User: What surface does this minibinder cover on its target, a Flavobacteriaceae transferase?

Target: MNNSIISDKATIGKNVSIGHFCIIEDDVVIGDNTVLRNYVELRRGTVIGEHCYIDSRVSSSGNCQIGDHVIVRYDSIIARGVRIDDHAYICPKLMTNNLNTEKDSIGGAYIGKHAFIGTSCVLQHGISIGNHAVIGALSFVNKDVPTSEVWYGNPATFRKKKGN

Starting binder: GNDDKISEEIMEMAMEKMEELYELYLEGELKEEFKEELEEFMELVEEEMPDEKTKEEMLSILEEMMEDVSG

In silico complex, binder last:
Amino acid sequence: MNNSIISDKATIGKNVSIGHFCIIEDDVVIGDNTVLRNYVELRRGTVIGEHCYIDSRVSSSGNCQIGDHVIVRYDSIIARGVRIDDHAYICPKLMTNNLNTEKDSIGGAYIGKHAFIGTSCVLQHGISIGNHAVIGALSFVNKDVPTSEVWYGNPATFRKKKGN
Amino acid sequence: GNDDKISEEIMEMAMEKMEELYELYLEGELKEEFKEELEEFMELVEEEMPDEKTKEEMLSILEEMMEDVSG
Repeated sequence: MNNSIISDKATIGKNVSIGHFCIIEDDVVIGDNTVLRNYVELRRGTVIGEHCYIDSRVSSSGNCQIGDHVIVRYDSIIARGVRIDDHAYICPKLMTNNLNTEKDSIGGAYIGKHAFIGTSCVLQHGISIGNHAVIGALSFVNKDVPTSEVWYGNPATFRKKKGN
Repeated sequence: GNDDKISEEIMEMAMEKMEELYELYLEGELKEEFKEELEEFMELVEEEMPDEKTKEEMLSILEEMMEDVSG
């Protein structure tokens, strides 16, 4: 028995796997070969690229973008306007804040290509995590993180450049 | 079936192990066994991971760690 609710206005690519108890709303796009585990909710206008792994209980608030080859581990919340670029790895329990009281043009956080976000991190709205950047577990990130830097803490601060 | 459940369990265990290794790597005070453990885990991922695309993505991350710890 299929317990998932999938809008007929969603665009779902070839070889997509969708687990149990998922909700896929209108105007969602899911690229080829992407896997959704169980209890995934993708609200209107969410776009997910090809070859992604979207773990159980991941929730999107809609109008957000996930690129190709992205892994989003369980219990993560992808807020409206967030962009996650290709090959990013999101460990469990990411929270992306969207508490702006003015619908300004800043939008959600950006997570760059090949970025690695540790378990139980919180990203403030509007920040950018650079390509290849690493955020350690249990971090609150409220500033832009440059390419290839390692940051962690509450609030997160620069710790080192990768390769050092 | 049973094969699907086993594959999901292997995927979860491998991702958890990688995430643990990455946090140890970030702590910066690596034990002498870390490089060997990383190498052994990379071989396990190469040989045992059921999903080819997830395997490739994980190996990419593990290879970056290996390059860094190898100097």

Reply: Binder helices 1 and 3 cover a patch made mostly of loops, where the target's Tyr53, Ile71, Tyr89, Phe116 and Val134 lie alongside its charged Arg37, Asp55 and Arg73. Every structure and binding effect here is computed from a model of the interface, not measured.

User: Tell me whether tyrosine in place of the binder's Glu23, with threonine in place of Tyr25, affects binding.

Reply: It seems to: predicted binding weakens sharply. These helix 1 residues originally graze target Ala137 and Lys160, respectively. The mutant cannot be placed reliably, so the cause is unclear.

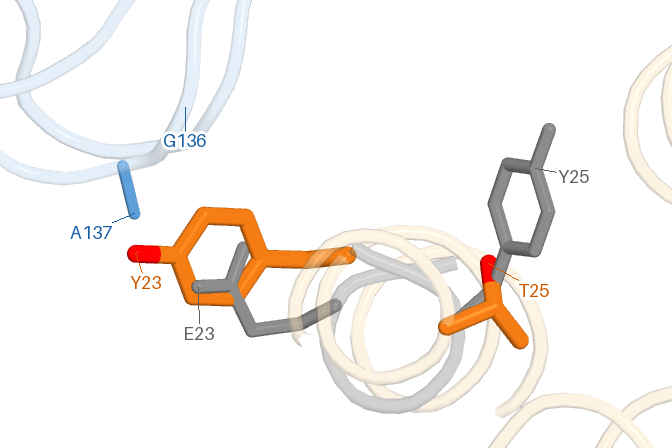
Tyr23 and Thr25 near target Gly136 and Ala137, with old side chains gray, new ones orange and target residues blue. The close-ups each come from a single predicted structure, whose polar contacts are dashed; the text goes by what most predictions agree on, which may be fewer bonds.

User: True or false: valine in place of Thr54 and lysine in place of Glu56 would cost some binding.

Reply: False; predicted binding rises greatly, making this the running best. On helix 3, Thr54 only brushes target Tyr53 and Ile71, whereas valine nestles against both. Trading a hydroxyl for a methyl plausibly suits these greasy neighbors. Position 56 makes no lasting contact either way, but its contribution cannot be separated.

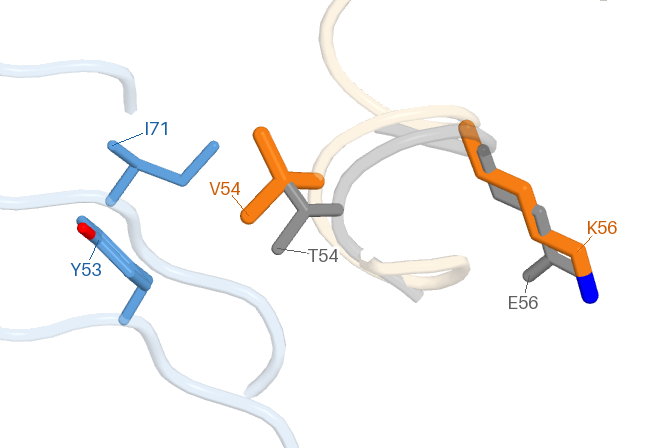
Val54 and Lys56, with target Tyr53 and Ile71.

User: Are leucine in place of Met15 and phenylalanine in place of Tyr22 tolerated?

Reply: No, much predicted affinity is lost. Leucine keeps target Tyr53 and Arg73 and adds Tyr89; phenylalanine still meets target Phe116 and Val134. Binder Val54 loses target Ile71, but the contacts hardly explain so large a drop.

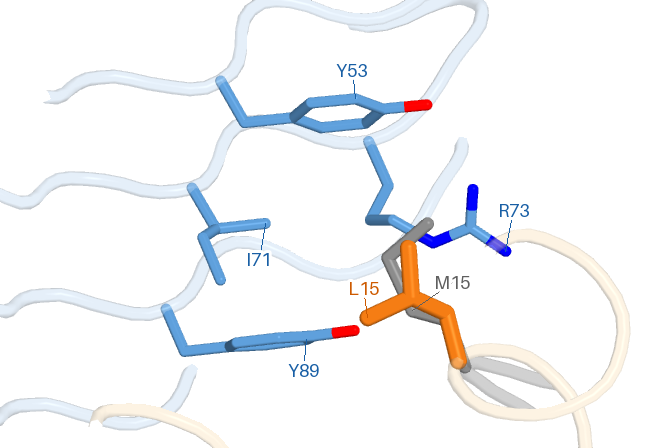
Leu15 with target Tyr53, Ile71, Arg73 and Tyr89.

User: With lysine in place of Glu16 and aspartate in place of Glu23, would the binder hold more firmly?

Reply: No, far less firmly, the model predicts. In the running best, Glu16 skims target Arg73 and Glu23 hydrogen-bonds to the target's Ala137 backbone. Both contacts vanish as the binder shifts. Arginine may repel the lysine, and aspartate may fall short.

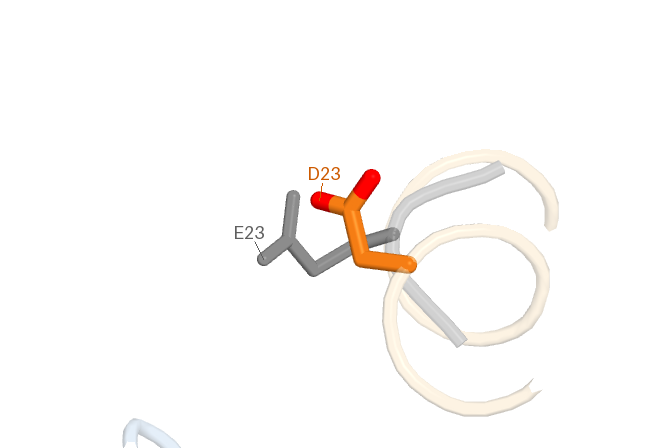
Asp23, with the old binder overlaid on the new pose.

User: Does glutamine in place of Glu19, with tyrosine in place of Lys53, affect binding?

Reply: It seems to: predicted binding falls steeply, with no dependable pose. Glu19 normally forms a salt bridge with target Arg73, hydrogen-bonds to Tyr89 and touches Cys91, while Lys53 rests against target His51. Neutral glutamine cannot form that bridge, which may contribute.

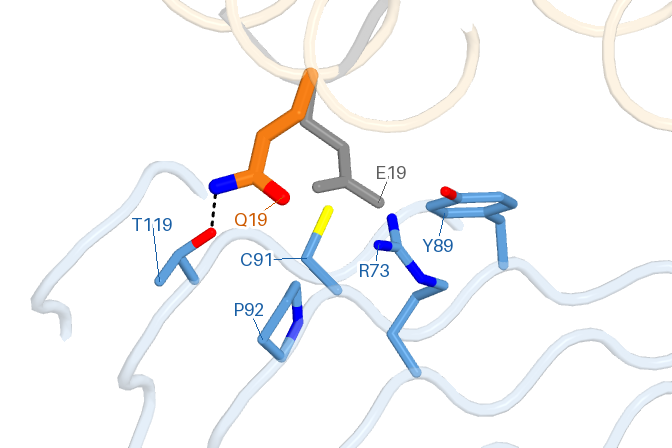
Gln19 with target Arg73, Tyr89, Cys91 and Pro92.

User: True or false: arginine in place of Glu16 and lysine in place of Tyr22 would cost binding.

Reply: True, the predicted loss is large. The binder sits differently, and neither new residue holds the target. Lysine probably substitutes poorly for a ring against the nonpolar target Phe116 and Val134, while arginine brings like charge toward target Arg73.

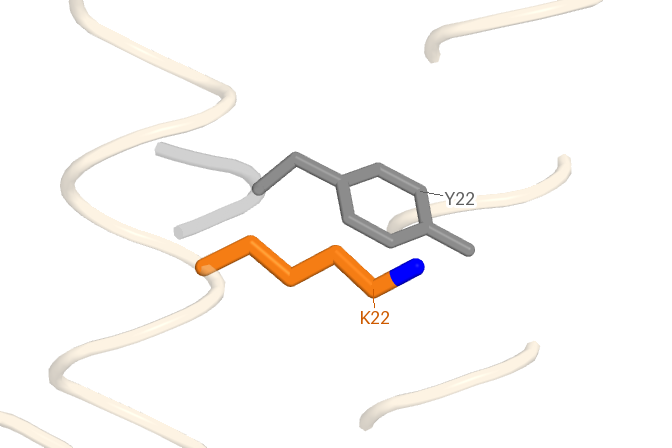
Lys22, with the old binder overlaid on the new pose.

User: Are glutamine in place of Glu23 and aspartate in place of Glu57 tolerated?

Reply: No, predicted affinity drops heavily. Glutamine retains the bond to target Ala137. Aspartate still hydrogen-bonds to target His87 but loses glutamate's snug fit against that ring and Ile71, suggesting that length matters here.

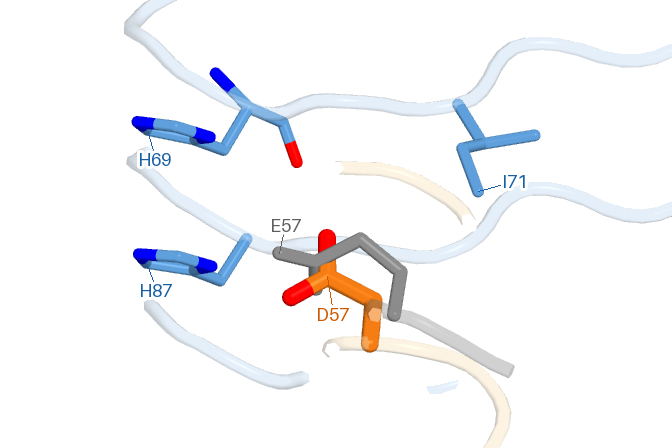
Asp57 with target His69, Ile71 and His87.

User: Would asparagine in place of Glu16 and isoleucine in place of Glu19 tighten the hold?

Reply: No, the modelled hold is much weaker. The binder adopts another pose, with both positions disengaged. Isoleucine cannot reproduce Glu19's polar bonds to target Arg73 and Tyr89, a likely factor.

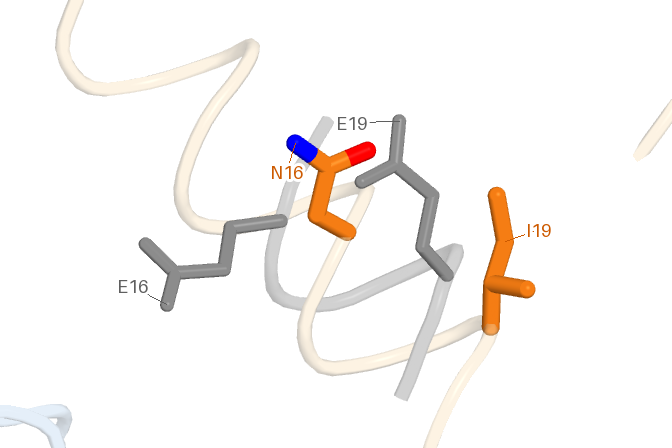
Ile19 and Asn16, with the old binder overlaid on the new pose.

User: Tell me whether leucine in place of Glu12 and serine in place of Glu19 affect binding.

Reply: They seem to: predicted binding weakens greatly, and the pose is uncertain. Both glutamates on helix 1 pair with target Arg73, so removing them presumably leaves its charge unanswered.

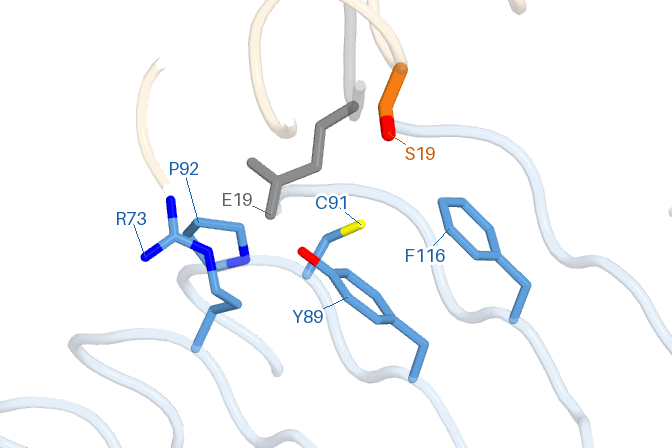
Ser19 overlaid on the earlier pose, with target Arg73, Tyr89 and Cys91.

User: True or false: tyrosine in place of Glu8 and glutamine in place of Lys53 would cost binding.

Reply: False; predicted binding improves, and both join Val54 and Lys56 in the running best. Tyr8 lies against target Arg37 without glutamate's salt bridge. Gln53 keeps target His51 and adds a hydrogen bond to His69, which may account for some of the gain.

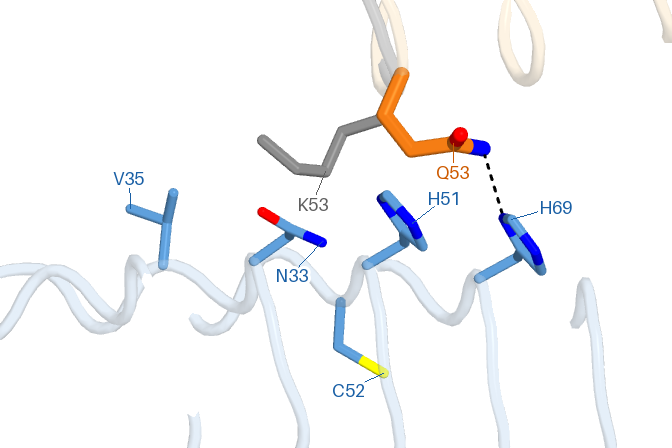
Gln53 with target Asn33, Val35, His51 and His69.

User: Are glutamate in place of Tyr8 and aspartate in place of Glu12 tolerated?

Reply: Yes, with predicted affinity about unchanged, so the running best stays. Glu8 regains its bridge to target Arg37. In the running best, Glu12 bridges target Arg37 and Arg73 and hydrogen-bonds to Tyr53; the shorter aspartate keeps only the Arg37 bond. Both acids sit near target Asp55. Gains and losses may cancel.

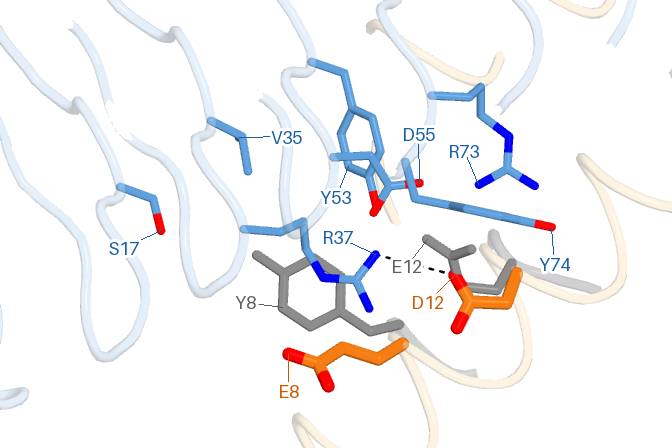
Asp12 and Glu8 with target Arg37, Tyr53, Asp55 and Arg73.

User: Would arginine in place of Glu12 and tryptophan in place of Met15 give a firmer grip?

Reply: No, the predicted grip is far weaker, with no trustworthy placement. Arginine could complement target Asp55, but probably repels Arg37 and Arg73. Tryptophan may also crowd methionine's spot against target Tyr53 and Arg73.

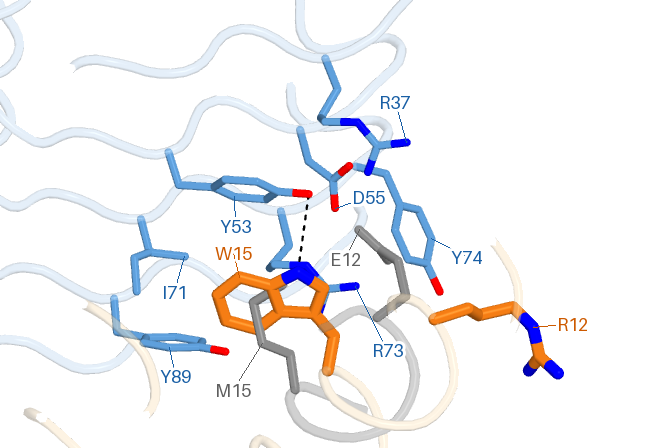
Trp15 and Arg12 with target Arg37, Tyr53, Asp55 and Arg73.

User: Does glutamate in place of Tyr8, with methionine in place of Ile61, affect binding?

Reply: It seems to: predicted binding weakens markedly. Methionine still meets target Tyr89 and Phe116, but Glu8 hardly reaches target Arg37, and binder Glu12 loses its bridge there. Glu8 is tolerated alongside Asp12, so the loss of isoleucine's branched shape is a suspect, though unproven.

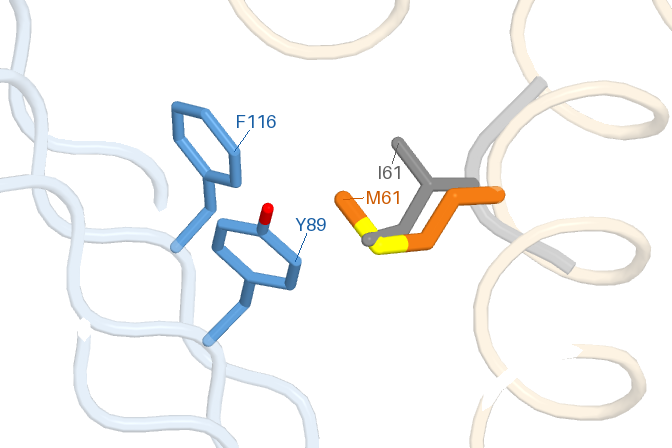
Met61 with target Tyr89 and Phe116.

User: True or false: asparagine in place of Tyr22 and glutamine in place of Glu23 would cost binding.

Reply: True, much predicted binding is lost. Gln23 preserves the bond to target Ala137, but Asn22 keeps target Phe116 while losing Val134, perhaps being too small and polar. Elsewhere, the bonds to target Arg37 and His69 break.

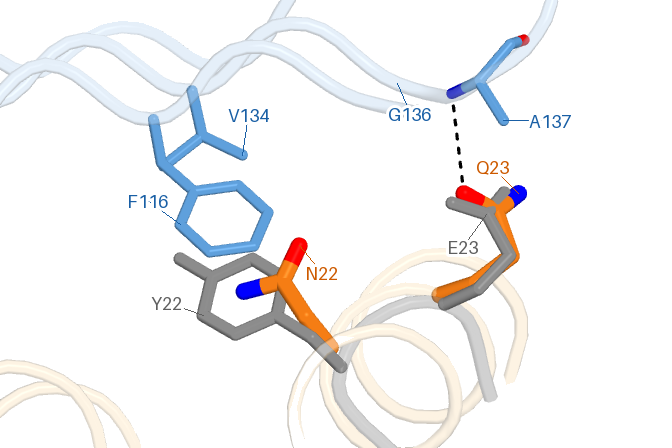
Asn22 and Gln23 with target Phe116, Val134 and Ala137.

User: Are isoleucine in place of Met11 and tryptophan in place of Tyr22 tolerated?

Reply: No, predicted affinity falls, though less severely than in the other Tyr22 mutants. Isoleucine keeps target Tyr53, and tryptophan covers target Phe116 and Val134. Despite new contacts elsewhere, binder Glu12 loses target Arg73, possibly because the changed shapes nudge helix 1.

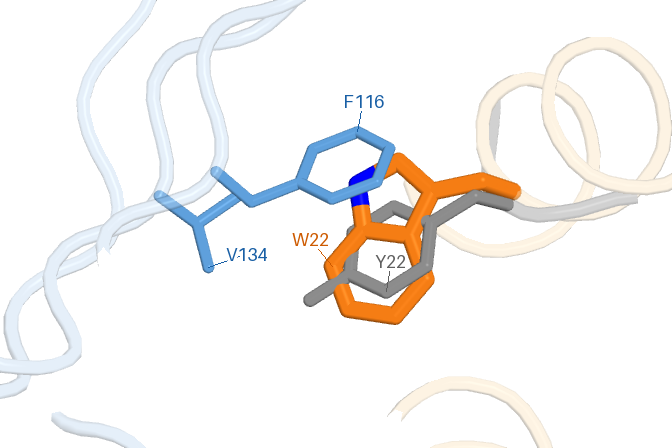
Trp22 with target Phe116 and Val134.

User: With aspartate in place of Glu57 and lysine in place of Ile61, would the binder hold more firmly?

Reply: No, it is expected to hold far less firmly. The binder shifts, and these helix 3 positions let go of target Ile71, His87, Tyr89 and Phe116. A charge probably fits poorly against the aromatic rings that isoleucine covers.

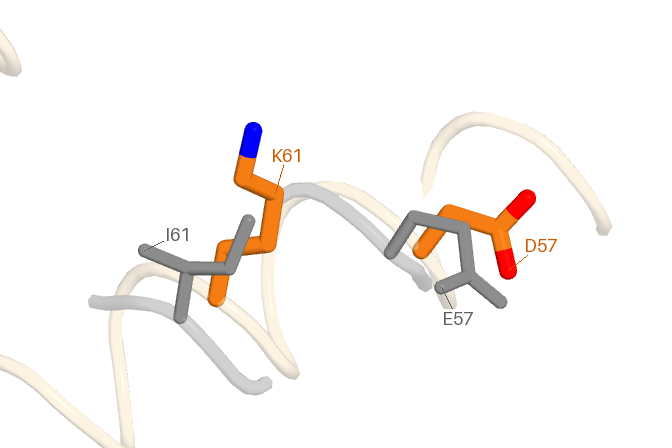
Asp57 and Lys61, with the old binder overlaid on the new pose.

User: Tell me whether arginine in place of Glu12 and methionine in place of Val54 affect binding.

Reply: They seem to: predicted binding drops sharply, leaving no credible pose. Repulsion from target Arg37 and Arg73 is again plausible, and methionine may overfill valine's space beside target Tyr53 and Ile71.

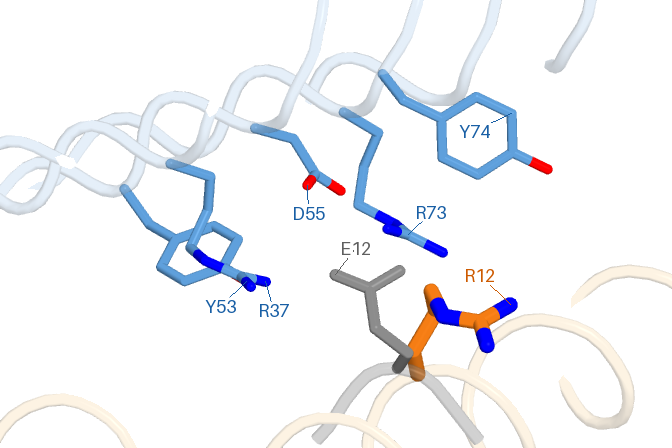
Arg12 overlaid on the earlier pose, with target Arg37, Asp55 and Arg73.

User: Which design comes out best overall?

Reply: The one carrying Tyr8, Gln53, Val54 and Lys56, predicted to bind far better than the start, with a confidently modelled interface.

Final binder: GNDDKISYEIMEMAMEKMEELYELYLEGELKEEFKEELEEFMELVEEEMPDEQVKKEMLSILEEMMEDVSG

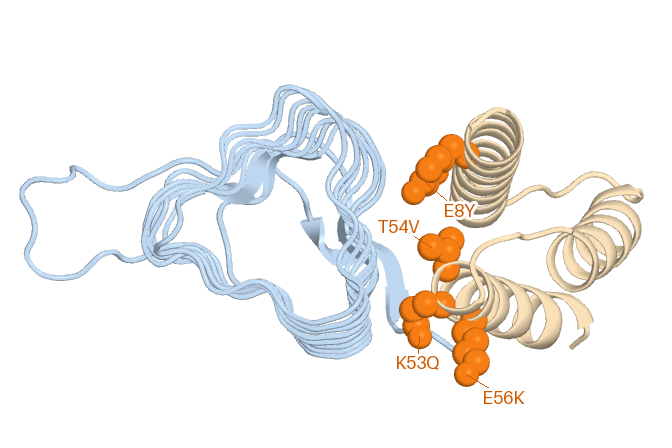
The final complex, with the target pale blue, the binder pale orange and changed side chains as orange spheres.

User: What does this target want from a binder?

Reply: Paired replacements make individual credit tentative, but the predictions favor acids facing the target's arginines: glutamate at binder position 19 for Arg73, and glutamate at 12, or aspartate when Glu8 accompanies it.

They also favor close-fitting, largely nonpolar side chains: binder Met11, Met15 and Val54 around target Tyr53, Ile61 against target Tyr89 and Phe116, and Tyr22 across target Phe116 and Val134. Binder Gln53, Glu57 and Glu23 supply hydrogen bonds to target His69, His87 and the Ala137 backbone, respectively.

They disfavor positive charge at binder positions 12 and 16, lysine or small polar residues at 22, lysine at 61, and shortening Glu57. Even conservative swaps at 15, 22 and 61 appear in weaker predicted binders, so keeping a contact is no guarantee of keeping the fit.